A phenylalanine on one helix marks this site on the ribosomal processing cysteine protease Prp from Erysipelotrichia. A 114-residue nanobody directed at the site was varied, and each mutant was compared with the best design so far. All structures and changes in binding were computed, not measured.

Target: MIKVTCEVKNSQIASLEIKGHAQSAEPGQDLVCSAVSAVTFGGLNALRNTQQNLNVEVQEGYVLITRSGEVESADEVVLTTILTQLETIARDYPKYVKILQKGKLKQ

Starting nanobody: QVQLVETGGGLVQPGGSLRLSCTASGFTVGIHVMTWYRQAPGKQRELVAVILGRRNNTNYTDSVRGRFTISRDNTKNMVYLQMNSLKPEDTAVYYCNVDGRSSWGQGTQVTVSS

Numbering is sequential along each chain, not by an antibody scheme. The phenylalanine, target F41, lay near helical S37, L44 and N45, flanked by a loop (L47 to T50) and a strand (N55 to Q59).

## Mutant 1

I31→K + V33→I + N56→G modified the binder, and its predicted affinity fell. Binder I31 had made a backbone hydrogen bond to target N45, V33 had rested against target F41 and L44, and binder N56 had no stable contact. The mutant could not be placed reliably, leaving the cause unresolved.

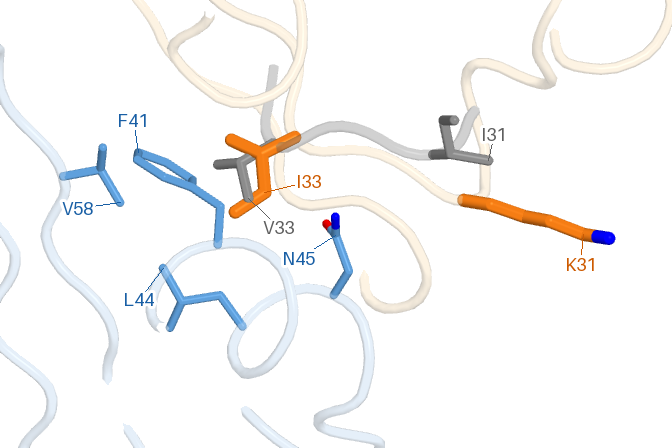
V33→I and I31→K near target F41, L44 and N45, with old side chains gray, new ones orange and target residues blue. Only one of the repeated predictions is pictured each time, with dashes for its possible hydrogen bonds; the description keeps to bonds found in a majority of the models.

## Mutant 2

Relative to the starting design, D99→Y + G100→T + S102→D gave a poorer predicted binder. In CDR3, D99 had lain against target F41, while G100 and S102 only grazed the target. No dependable complex emerged to explain the loss.

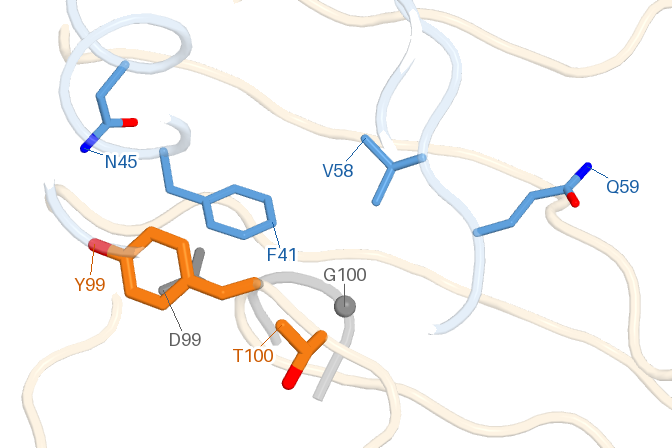
G100→T and D99→Y near target F41, N45 and V58.

## Mutant 3

The H32→T + V33→M variant was computed to bind less tightly. Binder H32 had only brushed target N45. Methionine may have been too long for the space V33 filled beside target F41 and L44, but the binding mode was uncertain.

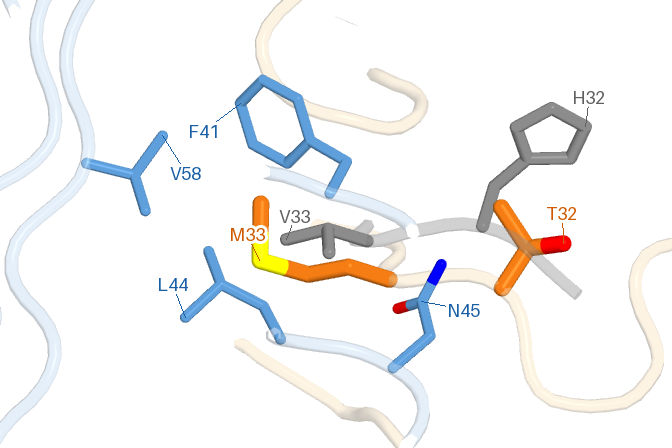
V33→M and H32→T near target F41, L44 and N45.

## Mutant 4

With I31→E + D99→E, the binder was expected to bind about as strongly, and neither replacement was kept. Binder E31 retained the backbone bond to target N45, and E99 still met target F41. Binder W104 reached target E60 and R54 no longer lay near the like-charged target R48, without evident benefit.

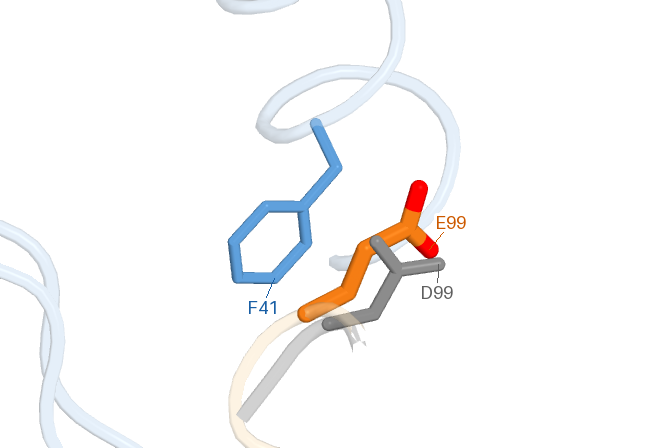
D99→E beside target F41.

## Mutant 5

I31→S + R55→H raised the predicted affinity, giving a new best design. Binder S31 preserved the backbone bond to target N45. In CDR2, R55 had faced target R48, positive against positive, whereas the largely neutral H55 nestled against it, plausibly easing repulsion. The clash of charges between binder R54 and that arginine also disappeared. Target E60 gained a salt bridge from binder R45 and a contact from W104.

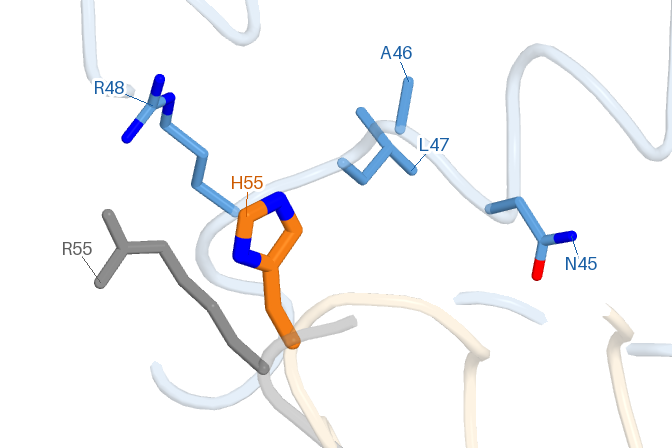
R55→H beside target L47 and R48.

## Mutant 6

Relative to mutant 5, T35→A + N57→R made a poorer binder in the model. Binder A35 lost threonine's faint contact with target V58. Binder N57 had touched target N49 and hydrogen-bonded to the backbone of target L47, R48 and T50; arginine bonded only to that of R48 and N49. Neighbouring binder L52 and T58 also lost contacts, suggesting a poorer fit along the loop.

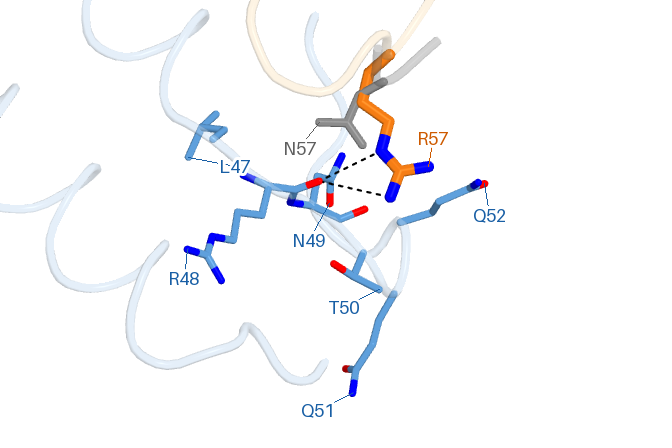
N57→R along the target loop from L47 to Q52.

## Mutant 7

The L52→F + D99→E + G100→D variant was predicted to bind far more tightly and became the best design so far. Binder F52 kept leucine's contact with target V56 and exchanged target T50 for L47. The longer E99 stayed against target F41 and added a hydrogen bond to N45. Where glycine had only skimmed the surface, binder D100 met target F41 and hydrogen-bonded to H21 and S37. Polar anchors around the aromatic ring probably helped, although no replacement was tested alone.

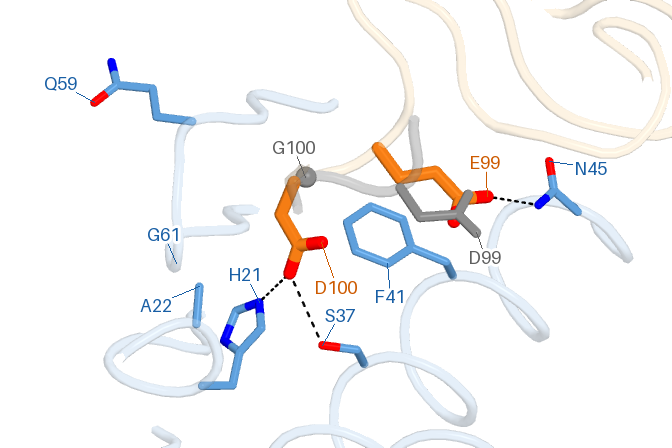
G100→D and D99→E near target H21, S37, F41 and N45.

## Mutant 8

Given G53→R + D100→G, the binder was expected to bind far less strongly, and its position became uncertain. Glycine could not supply D100's side-chain bonds to target H21 and S37. Arginine may also have crowded the spot where binder G53 had lightly touched target L44, N45 and L47.

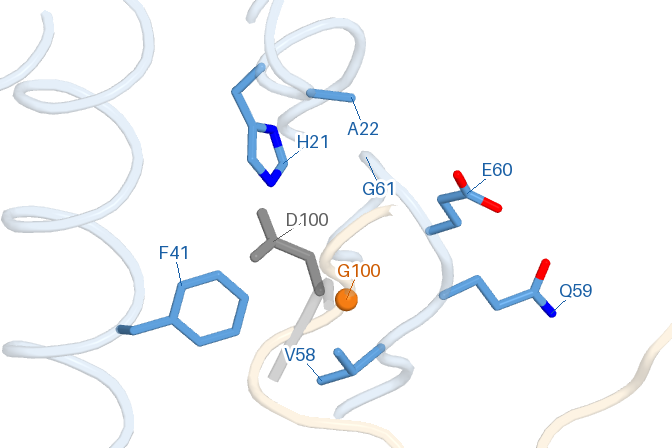
D100→G near target H21, A22 and F41.

## Mutant 9

Through V33→Q + E99→L + D100→T, predicted affinity fell sharply, and no trustworthy arrangement was found. All three original residues had contacted target F41. Glutamine put a polar group at a hydrophobic contact, leucine could not reproduce binder E99's bond to target N45, and threonine lacked D100's carboxylate. Any of these could have contributed.

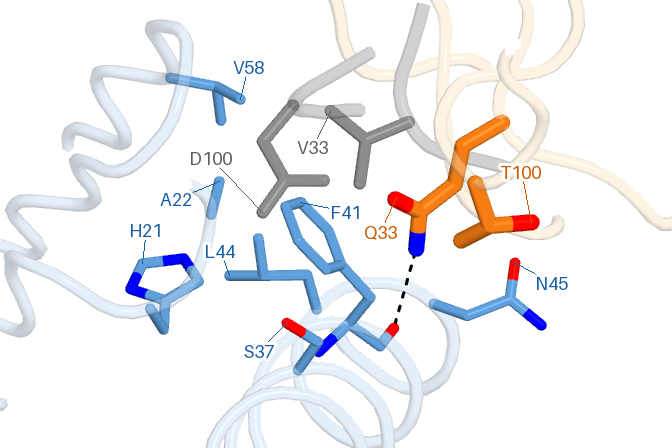
V33→Q and D100→T near target S37, F41 and L44.

## Mutant 10

Relative to mutant 7, F52→M + S102→W produced a roughly equivalent predicted binder, which was not retained. Binder M52 kept target V56 and met L44 in place of L47, suggesting that another large hydrophobic side chain could serve. Binder W102 reached target S24, whereas serine had grazed target E60. Neither this nor added contacts elsewhere brought a clear gain.

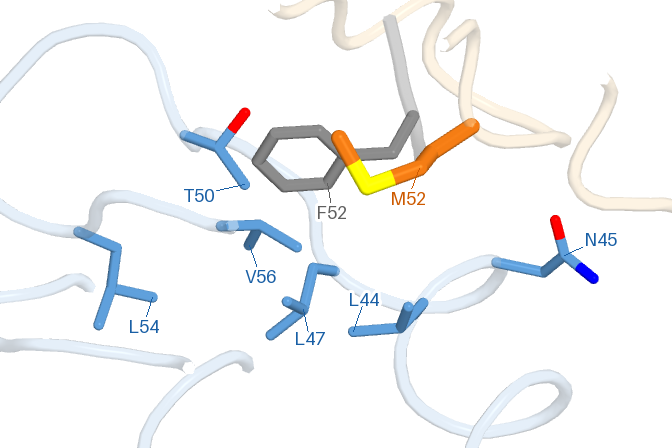
F52→M near target L44, L47 and V56.

## Mutant 11

The R54→P + T58→I variant bound more tightly in the prediction and was carried forward. Binder P54 exchanged a backbone hydrogen bond with target L47 for light contacts, and I58 gave up threonine's bond to target Q52. Binder W104 regained target E60, but D100 lost its bond to target H21. These contacts did not explain the gain; proline may have stiffened CDR2 or helped by removing positive charge near target R48.

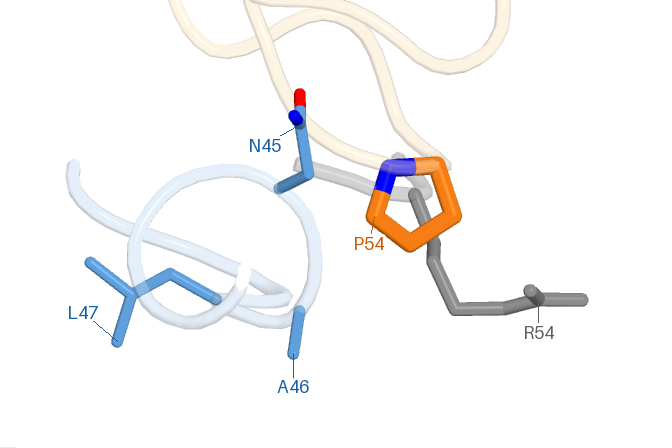
R54→P beside target N45, A46 and L47.

## Mutant 12

With S31→G + N59→M, the binder was expected to bind far less strongly than mutant 11. Binder G31 kept the backbone bond to target N45. Binder N59 had hydrogen-bonded to the backbone of target V56, a residue methionine could only lean against. Binder D100 traded target S37 for H21 and G61, and Y37 and W104 lost contacts with target E60, suggesting a wider disturbance.

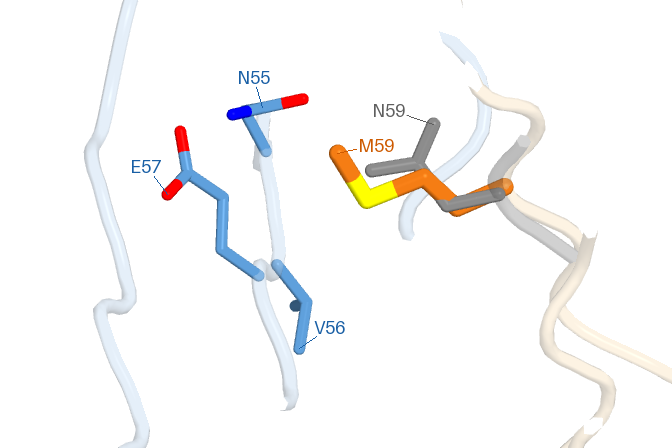
N59→M beside target N55, V56 and E57.

## Mutant 13

F52→I + H55→N + D100→G greatly lowered the computed affinity. Binder I52 kept target L44 and V56 but lost T50, and N55 left target R48 to bond with the backbone of target N45 and L47. Binder G100 gave up target A22, S37 and F41 for a backbone bond with G61. The nanobody shifted, breaking the hydrogen bond and salt bridge from its framework to target E60.

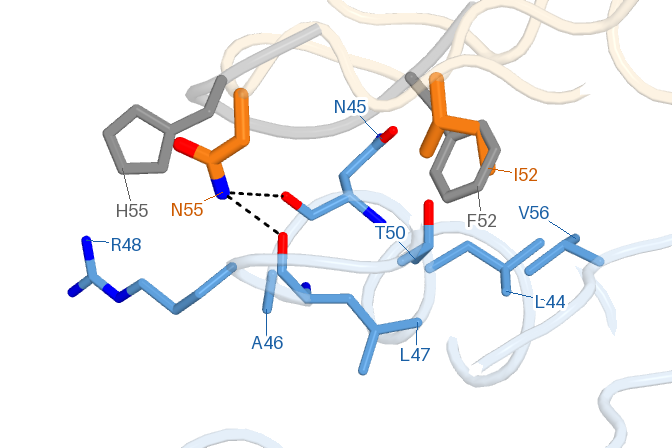
F52→I and H55→N near target L44, R48, T50 and V56.

## Mutant 14

Relative to the best design so far, V33→F + V50→I + N59→R made a far poorer predicted binder. Binder F33 kept valine's contacts and added target V58, which I50 now only grazed. Binder R59 bonded to the backbone of target T50 and L54 instead of V56. D100 lost target A22 and S37, perhaps because the added bulk displaced CDR3.

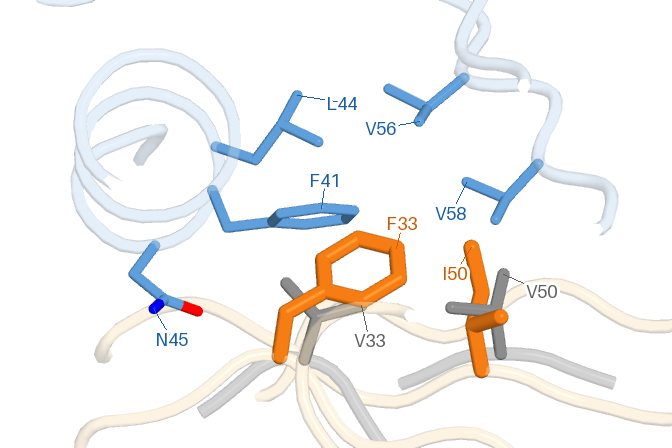
V33→F and V50→I near target F41, L44, V56 and V58.

## Mutant 15

The V33→L + N59→H + E99→D variant was modelled as binding far less tightly. Binder L33 retained valine's contacts, but H59 left the target V56 backbone for T50, and the shorter D99 lost the bond to target N45. Binder L47 and V50 both parted from target V58, suggesting a looser hold on the strand.

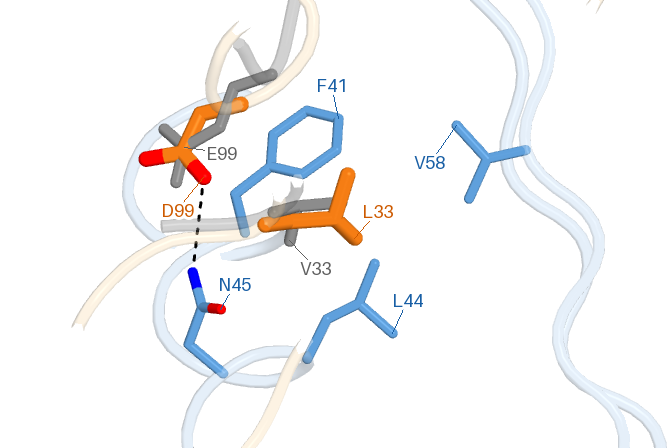
V33→L and E99→D near target F41, L44 and N45.

## Mutant 16

With H55→R + N59→S, the binder was expected to bind less strongly. Binder R55 still touched target R48 and gained a salt bridge to target E72, but restored the pairing of positive charges. Binder S59 lost the bond to the target V56 backbone, presumably being too short. The salt bridge apparently did not compensate.

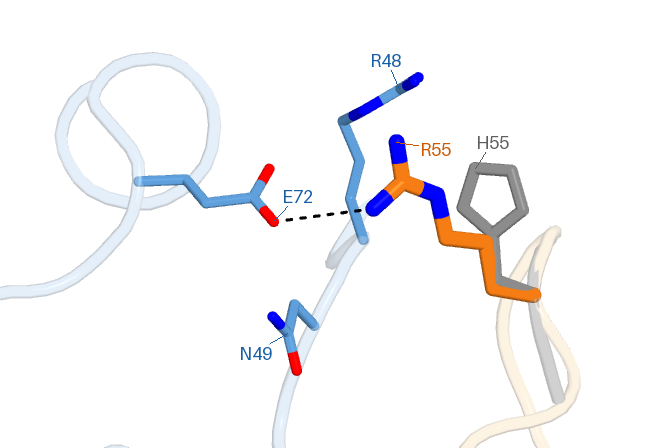
H55→R near target R48, N49 and E72.

## Mutant 17

Through V50→F + N59→Y + D100→W, predicted affinity dropped steeply. Binder F50 spread from target V58 to V56 and E57, while Y59 lost the bond to the target V56 backbone. Binder W100 touched a broad patch, including target H21, F41 and E60 to V63, but bonded to the target Q59 backbone instead of S37. Binder Y37 and L47 also lost contacts, so the larger rings probably disturbed the fit.

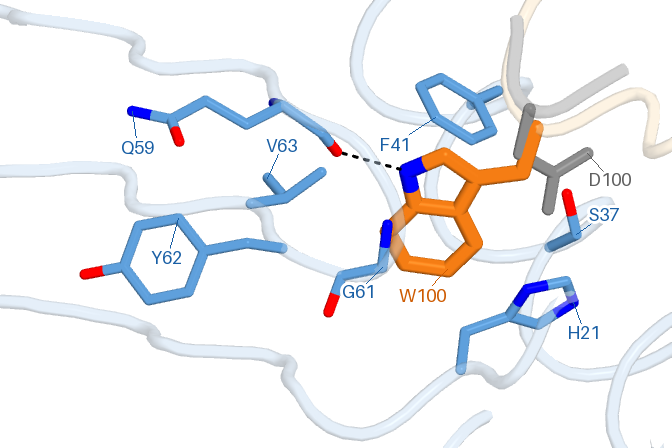
D100→W near target H21, S37, F41 and Y62.

## The final design and the target's preferences

Mutant 11 was the best overall, with a confidently modelled interface and far stronger predicted binding than the start. It carried I31→S + L52→F + R54→P + R55→H + T58→I + D99→E + G100→D.

Final nanobody: QVQLVETGGGLVQPGGSLRLSCTASGFTVGSHVMTWYRQAPGKQRELVAVIFGPHNNINYTDSVRGRFTISRDNTKNMVYLQMNSLKPEDTAVYYCNVEDRSSWGQGTQVTVSS

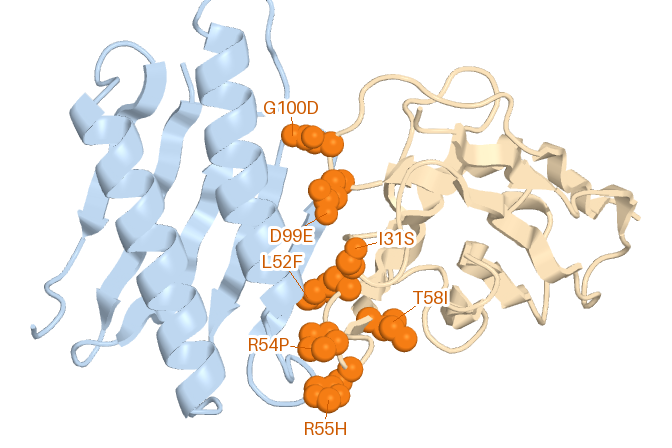
The final complex, with the target pale blue, the binder pale orange and side chains that differ from the start as orange spheres.

Because replacements were always combined, preferences at single positions remained inferences. Around target F41, the predictions favored a compact valine at binder 33, glutamate at 99 reaching target N45, and aspartate at 100 bonding to target S37. Binder 31 bonded through its backbone with every side chain that could be modelled there.

Along the target strand, they favored a large hydrophobic residue at binder 52 (phenylalanine or methionine), valine at 50 against target V58, and asparagine at 59 bonding to the target V56 backbone. At the target loop, they favored binder N57 for its hydrogen bonds, with P54 and H55 in place of arginines near target R48. Framework Y37, R45 and W104 held target E60.

The predictions argued against positive charge beside target R48, added bulk at binder 33 or 50, and replacing binder N59 or D100, even when the substitute touched more of the target.